A tryptophan, the only one in its chain, lay at the edge of a largely helical site on a glycoprotease from Desulfobacterales, the target of a 74-residue minibinder. All structures and binding effects described here were predicted, and none was measured.

Target sequence, possibly a single domain: MIICAIDMSGDRCSIGIGQKQSIIAETSTYTPMRHLPKIMPQIDFTLKQASKTIHDIDLFCAVSGPGSWTGIRIAITMLKSFGHVLSKPCVTISSLDALACNMRFVRPLVFPIIDAARKQVYYAGYNCHDESPQNIEQPTLLKLAEFLEKITTPSILLGDGIYAHSDMIQKSNRKNLFIAPDSFNKINISHVIELGYQKFQKNGSDKLHDIAPNYLQQTDAERNFDKNIRTI

Starting binder: MLASEKPYAAVKDKIPKKLLKRIKKFFSGEDQTKEVAQELYEEVTQAKADAGYDEKIEKSWNYLIELLDLFANA

Backbone model:
């Protein structure tokens, strides 16, 4: 099973080509503000490095969020276009689940945090004692200050929410709070391939009609896009 | 790699050849600007209208138009 995975939920465009759960080729590019992502050339290049064509792809995966509103919309629309045109299965992967995969075989609880603006974060809680992170607290949107007050057991934070809120996190001086090193704060596309393969093996394809960005709490603009993408 | 696999693949035969060349150039990363995306959005929307309704490719038109709109407003 050859898998193509797309992640644009952060500040990078990442493409992965895998065989089952194993990466064959991957590319990651930083897309500066005011520049359009060159996603199609990047997909073509990554396929070429994997010695594959788009027709060799058996499953398409995309990170649905939470995260960058513009990047997620482009990735989801591309995913649905490929799924429809090529008649191939598609699955979406949570950015929080993918981030949790950066922390394995650790005793503290793991909380990926993603900046949601207005002093808020998206987060979820994970037990990462073994190879497979287990979600123990459902995805939630709340103010960072309220999130920090919930930390009562040894806990590791990771994700881009650390950068956006570094001063508040540092000033909290909580003894049970451990900040992951910088290298752990971005989604690794190989984890998106791994999770996508597992999700497809368990549940099959997501229905194209149901594929939409995952924002946990919708603004009017997000709601309008969600209605449009579900009809197309 | 292949024009047949691009977002415009399912509708390429319904698009005037000059417009199709510009769409191919845009999605190849050449001339990929917000201004060009807006121009293509308008022209492709008109090309869909000129081609008439076809249930088999309606979603393919809509995905292409949505991508161009997203790039124009990115």
């Amino acid at each position: 099973m050859i898998i193509c995975a797309i992640d644009m939920s952060g500040d990078r465009c990442s493409i992965g080509i895998g065989q089952k759960q194993s990466i064959i080729a991957e590319t990651s590019t930083y897309t500066p503000m005011r520049h359009l992502p060159k996603i199609m050339p990047q997909i073509d290049f990554t396929l070429k490095q994997a010695s594959k064509t788009i027709h060799d792809i058996d499953l398409f995966c995309a990170v649905s969020g939470p995260g960058s509103w513009t990047g997620i919309r482009i990735a989801i629309t591309m995913l649905k276009s490929f799924g429809h045109v090529l008649s191939k299965p598609c699955v979406t992967i949570s950015s929080l689940d993918a981030l949790a995969c950066n922390m394995r075989f650790v005793r503290p609880l793991v909380f990926p945090i993603i900046d949601a603006a207005r002093k808020q974060v998206y987060y979820a809680g994970y037990n990462c004692h073994d190879e497979s992170p287990q979600n123990i607290e459902q995805p939630t949107l709340l103010k960072l200050a309220e999130f920090l007050e919930k930390i009562t057991t040894p806990s590791i934070l990771l994700g881009d929410g650390i950068y956006a809120h570094s001063d508040m996190i540092q000033k909290s001086n909580r003894k049970n709070l451990f900040i992951a090193p910088d290298s752990f704060n971005k989604i690794n596309i190989s984890h998106v391939i791994e999770l996508g393969y597992q999700k497809f093996q368990k549940n099959g394809s997501d229905k194209l009609h149901d594929i939409a960005p995952n924002y946990l709490q919708q603004t009017d603009a997000e709601r309008n896009f969600d209605k449009n993408i579900r009809t197309i | 790699m292949l024009a047949s696999e691009k977002p415009y693949a399912a509708v390429k035969d319904k698009i005037p050849k000059k417009l199709l060349k510009r769409i191919k150039k845009f999605f190849s990363g050449e001339d990929q600007t917000k201004e060009v995306a807006q121009e293509l959005y308008e022209e492709v929307t008109q090309a869909k209208a000129d081609a008439g309704y076809d249930e088999k490719i309606e979603k393919s038109w809509n995905y292409l138009i949505e991508l161009l709109d997203l790039f124009a407003n990115a």

The binder met the target mainly through its third helix and its N-terminal loop. Each design was built from and compared with the reference, the best design up to that point.

## Design 1: Y63D

Binder Y63, on helix 3, lay against target K80, S81, H84 and I232 and hydrogen-bonded to the I232 backbone. Y63D was computed to be unfavorable. The aspartate only grazed target T77 and S81, and the binder shifted, its E5 leaving target I54 and H55. A short, charged side chain probably could not cover the same surface as the ring.

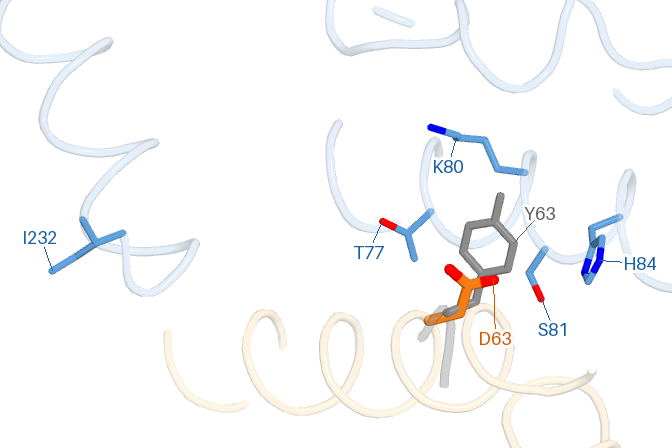
Y63D beside target K80, S81, H84 and I232, with the old side chain gray, the new one orange and the target blue. Here and below, any dashes link polar atoms that lie close in one sampled model; the text follows the consensus of the predictions, so the two can differ.

## Design 2: F71M

F71M replaced a helix 3 ring that rested on target L36, P37 and I74. The design was expected to be a much weaker binder, and it had no reliable pose. Methionine is also hydrophobic, so this nonpolar patch may have needed the breadth and rigidity of phenylalanine.

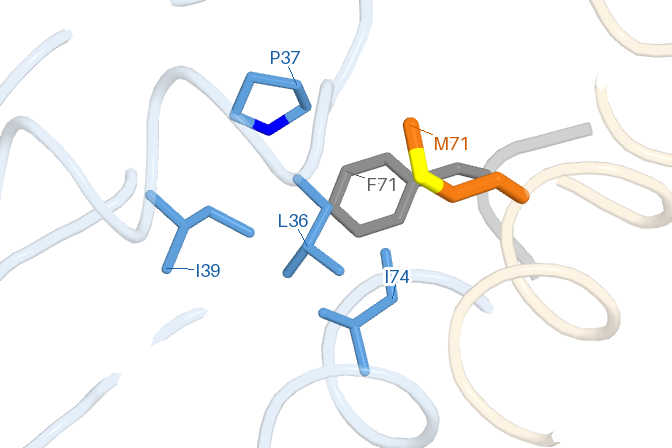
F71M near target L36, P37 and I74.

## Design 3: E66N

Binder E66 touched target T77, F225 and I232 and made a hydrogen bond to N228. Its replacement, E66N, was computed to be strongly unfavorable. The binding mode became uncertain, perhaps because asparagine gave up both reach and negative charge.

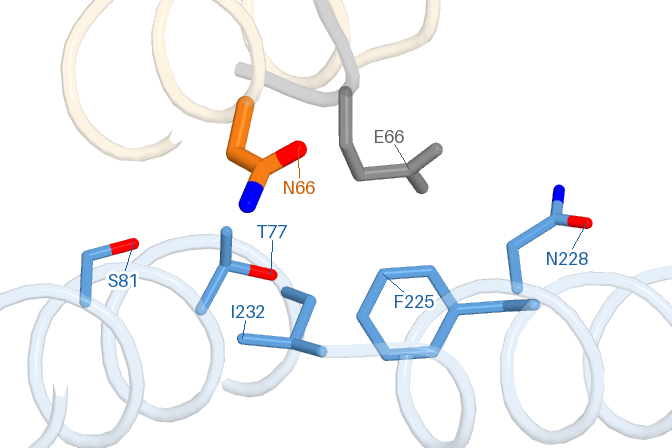
E66N with target T77, F225, N228 and I232.

## Design 4: T33F

T33F put a ring at a binder loop position that had only brushed target L36. A much weaker binder was expected, with no dependable placement. So slight an original contact did little to explain the loss.

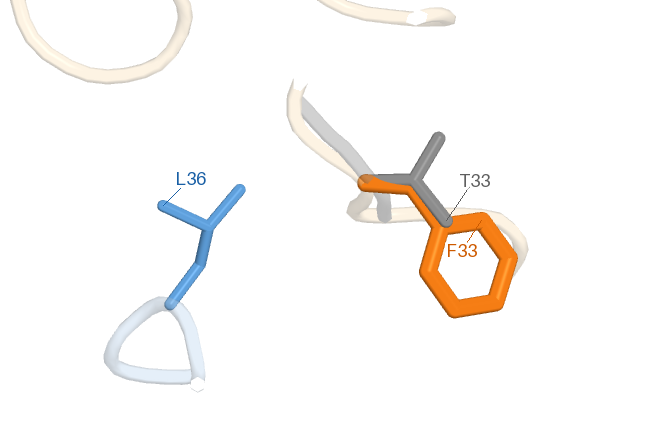
T33F near target L36, with the variant laid onto the reference pose.

## Design 5: Q32W

In the same loop, binder Q32 leaned on target L36. Q32W was computed to be highly unfavorable and left the pose unresolved. Together with T33F, it suggested that this loop had little room for aromatic bulk.

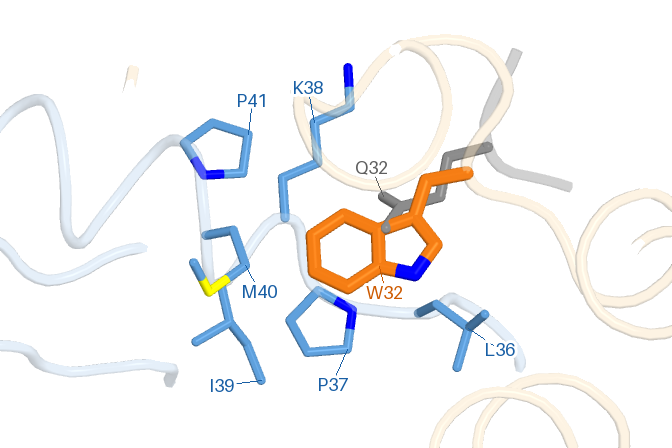
Q32W alongside target residues L36 to P41.

## Design 6: Y63W

Y63W enlarged the binder ring lying across target K80, S81, H84 and I232. This design was expected to be a far weaker binder, and no trustworthy pose emerged. Aromatic character alone was apparently insufficient, since tryptophan differs from tyrosine in shape and lacks its hydroxyl.

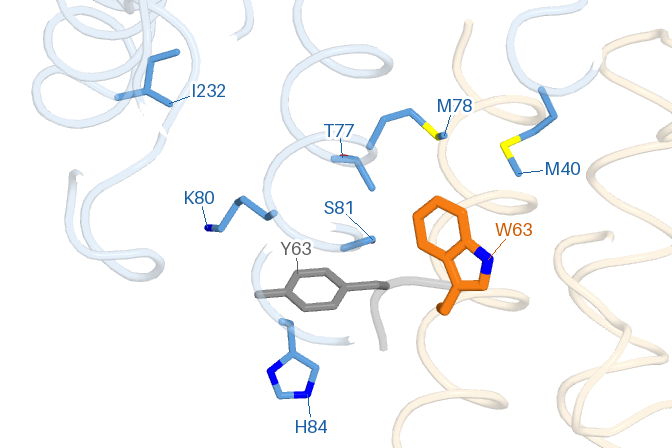
Y63W among target T77, K80, S81, H84 and I232.

## Design 7: N62Y/L67N

N62Y/L67N changed two helix 3 residues: N62 had contacted target I232, and L67 had sat against T77 and M78. The pair was computed to be very unfavorable, without a credible pose. Putting a polar amide against methionine was a plausible cost, but neither replacement was tested alone.

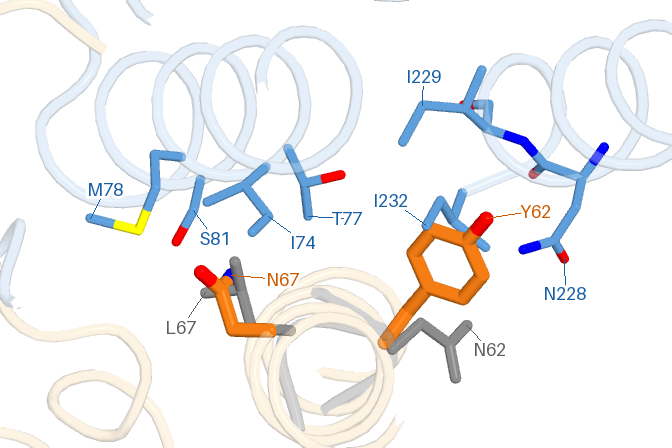
N62Y/L67N near target T77, M78 and I232, with the variant laid onto the reference pose.

## Design 8: K59R

K59R exchanged one long, positive side chain for another where the binder touched target H84 and I232. The effect was computed to be about neutral, and the reference stayed. Arginine kept both contacts, which likely made the two residues interchangeable. Elsewhere, binder E5 gained target V85 and lost its hydrogen bond to H55.

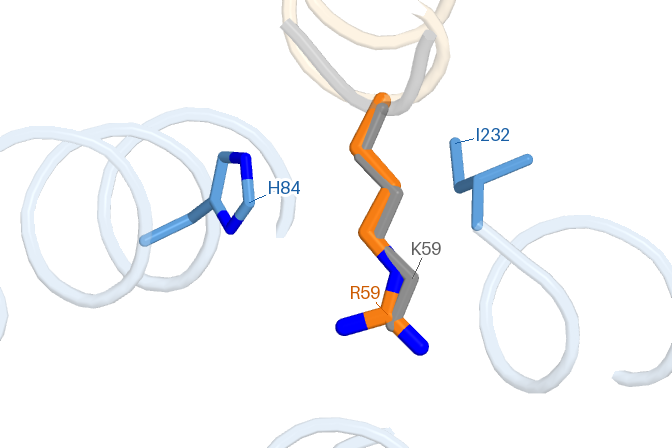
K59R beside target H84 and I232.

## Design 9: E66D

E66D shortened the binder glutamate that reached target T77, F225, N228 and I232. A weaker binder was expected, and its pose was uncertain. Both shorter replacements had now fallen behind, which pointed to a need for length. The milder loss than with asparagine hinted that charge also helped.

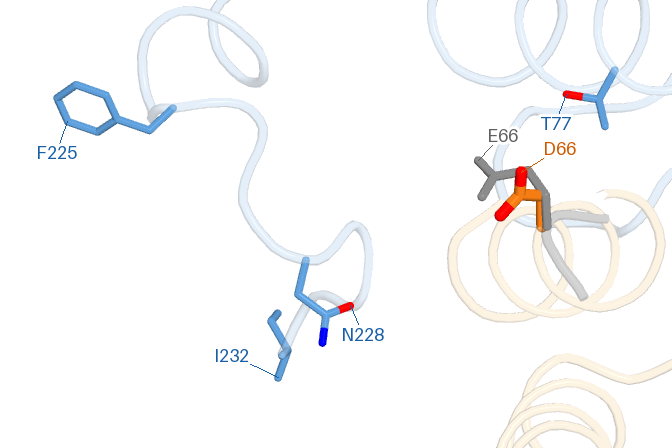
E66D with target T77, F225, N228 and I232.

## Design 10: G29D

Binder G29, in a loop, made only glancing contact with target K38 and P41. G29D was computed to be strongly unfavorable despite the nearby lysine, and no convincing pose was found. The loop may have relied on a backbone conformation that glycine adopts more easily.

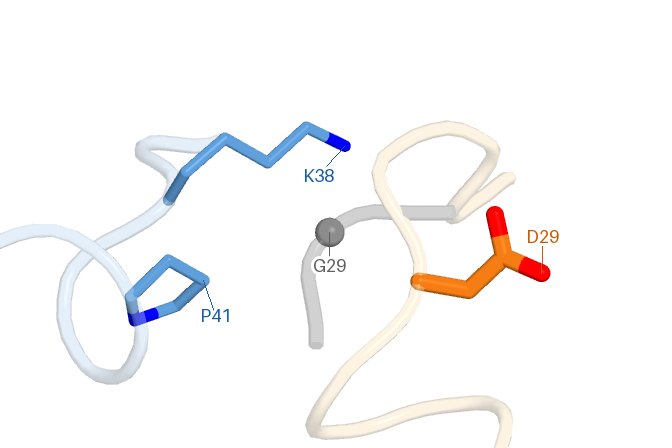
G29D near target K38 and P41.

## Design 11: Y63E

Y63E placed glutamate where the binder tyrosine met target K80, S81, H84 and I232. The result was expected to be a much weaker binder and could not be placed reliably. Any attraction to K80 seemingly failed to make up for the missing ring.

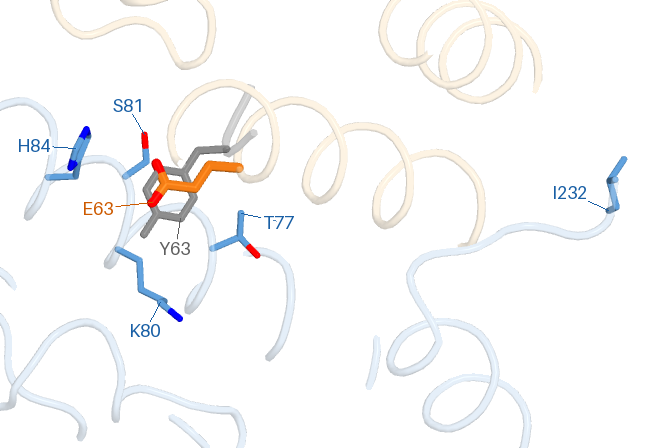
Y63E among target K80, S81, H84 and I232.

## Design 12: P7G

P7G removed a proline in the binder's N-terminal loop that rested on target M40. It was computed to be strongly favorable and became the reference. Glycine made no persistent contact, but the loop rearranged: binder A3 settled on target I43 and I54 and hydrogen-bonded to D44 through its backbone, while binder E5 left I54 and H55. Added flexibility may have helped this particular loop sequence find a better fit.

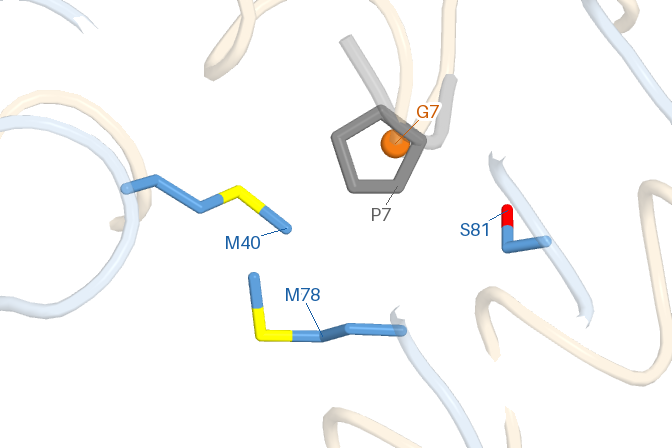
P7G near target M40, M78 and S81.

## Design 13: Y63D

Y63D was tried with G7 in place, where binder Y63 still covered target K80, S81, H84 and I232. It was computed to be very unfavorable. The aspartate scarcely reached target T77 and S81, and binder K59 and N62 both lost target I232, suggesting that the ring also steadied its neighbors.

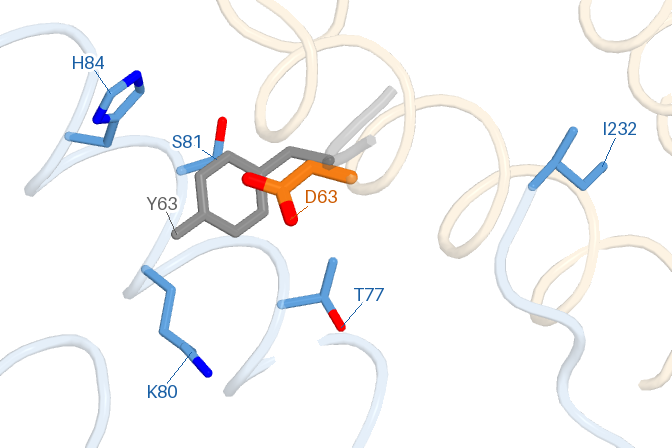
Y63D with target T77, K80, S81, H84 and I232.

## Design 14: S4Y

Binder S4 touched target M40 and hydrogen-bonded to D44 through both backbone and side chain. With S4Y, the design was expected to be a stronger binder, and it took over as the reference. The tyrosine lay against target M40 and F82, while binder L2 moved onto M40 and P41. Covering more nonpolar surface probably outweighed the lost hydrogen bonds.

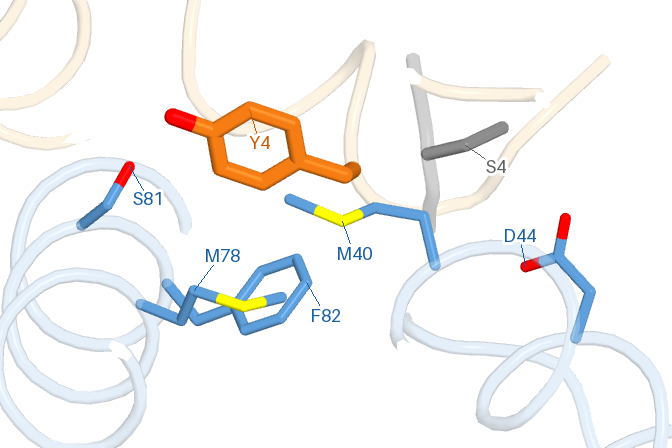
S4Y beside target M40, D44 and F82.

## Design 15: A3F

A3F enlarged a binder residue that touched target I54 and made a backbone hydrogen bond to D44. The replacement was computed to be highly unfavorable. The ring reached target M40, I43, D44, I54 and F82, but the hydrogen bond disappeared and binder L2 lost M40 and P41. The extra bulk may have pushed the loop out of a better arrangement.

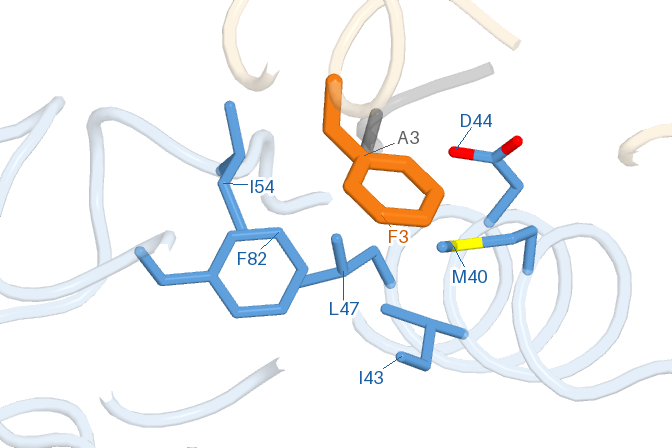
A3F among target M40, I43, D44, I54 and F82.

## Design 16: Y63D

In the reference carrying S4Y/P7G, binder Y63 spanned target T77, K80, S81 and H84. Y63D was expected to give a far weaker binder. Aspartate again just skimmed T77 and S81, and binder E66 lost target T77. The tyrosine had mattered even without touching I232, so its fit against the target helix was likely its main contribution.

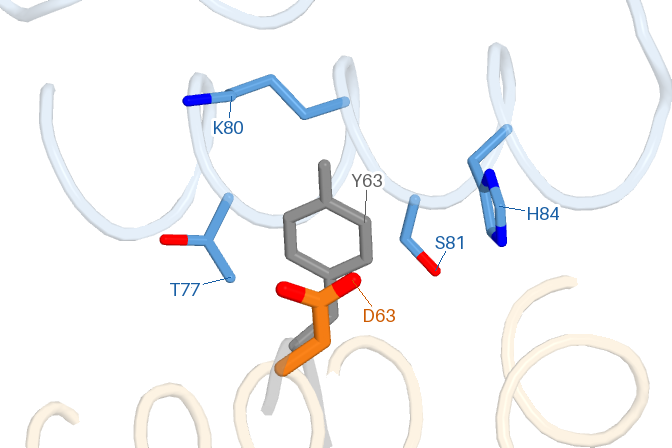
Y63D against target T77, K80, S81 and H84.

## Design 17: G7P

G7P restored proline to the binder, whose G7 backbone now hydrogen-bonded to target S81. Binding was expected to be essentially unchanged, and glycine was kept. Proline regained target M40, while binder Y4 traded its F82 contact for a backbone hydrogen bond to D44. The earlier advantage of glycine thus appeared to depend on context, fading once Y4 was present.

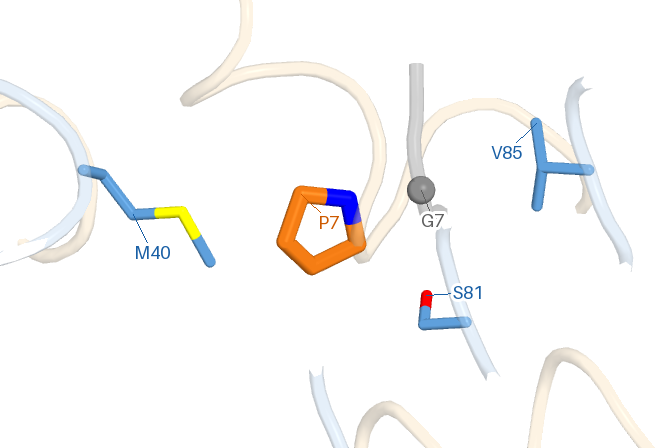
G7P near target M40, S81 and V85.

## Design 18: K6V/Q32S

K6V/Q32S altered two binder loops, in which K6 had touched target H55 and Q32 had touched L36. The pair was computed to be favorable and became the reference. Valine nestled among target I54, F82, V85 and L86, serine met P37, and binder Y4 exchanged F82 for a backbone hydrogen bond to D44. Valine suited that hydrophobic cluster chemically, but the gain could not be assigned to either replacement alone.

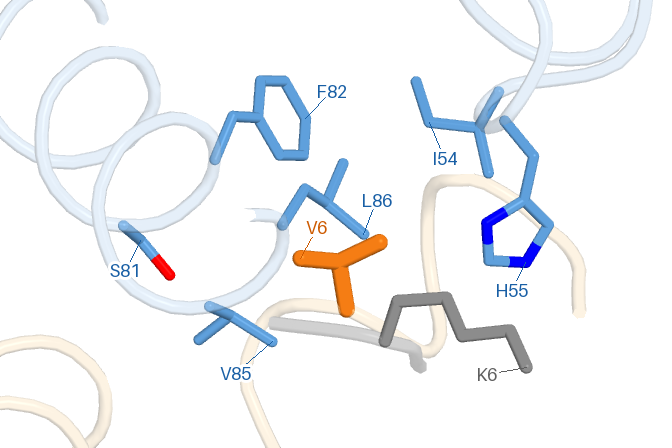
K6V beside target I54, H55, F82, V85 and L86.

## What the target wanted

Design 18 was the best overall, carrying S4Y/K6V/P7G/Q32S. It was expected to be a much stronger binder than the start, and its interface was predicted with confidence.

Final binder: MLAYEVGYAAVKDKIPKKLLKRIKKFFSGEDSTKEVAQELYEEVTQAKADAGYDEKIEKSWNYLIELLDLFANA

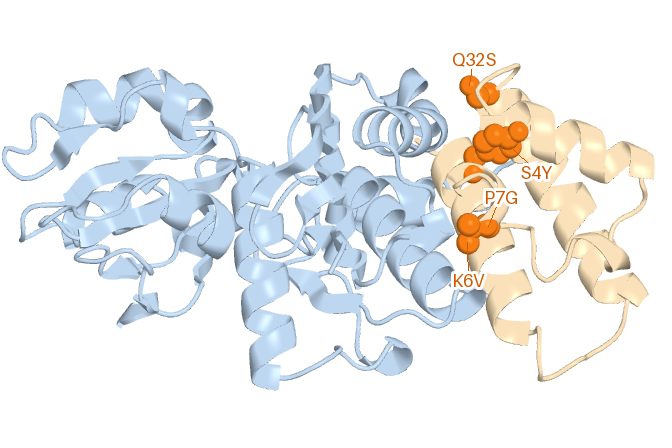
The final complex, with the target pale blue, the binder pale orange and the side chains that differ from the start as orange spheres.

The predictions favored preserving the binding face of helix 3. That meant tyrosine at binder position 63 across target T77, K80, S81 and H84, and phenylalanine at 71 on L36, P37 and I74. Position 66 did best with a long acidic side chain, which in the final model formed a salt bridge with target R73 and a hydrogen bond to T77. Binder L67 and L70 supplied hydrophobic contact around target I74, though neither was tested singly, and position 59 accepted lysine or arginine.

In the N-terminal loop, the predictions favored a small residue at 3 and tyrosine at 4 over target M40, with both backbones hydrogen-bonded to D44. Valine at 6, facing the cluster around target F82, and serine at 32 were supported only as a pair. With Y4 present, position 7 took either glycine or proline.

The changes predicted to be worth avoiding were acids or tryptophan at binder position 63, shorter side chains at 66, methionine at 71, aspartate at 29, and large rings at 3, 32 or 33.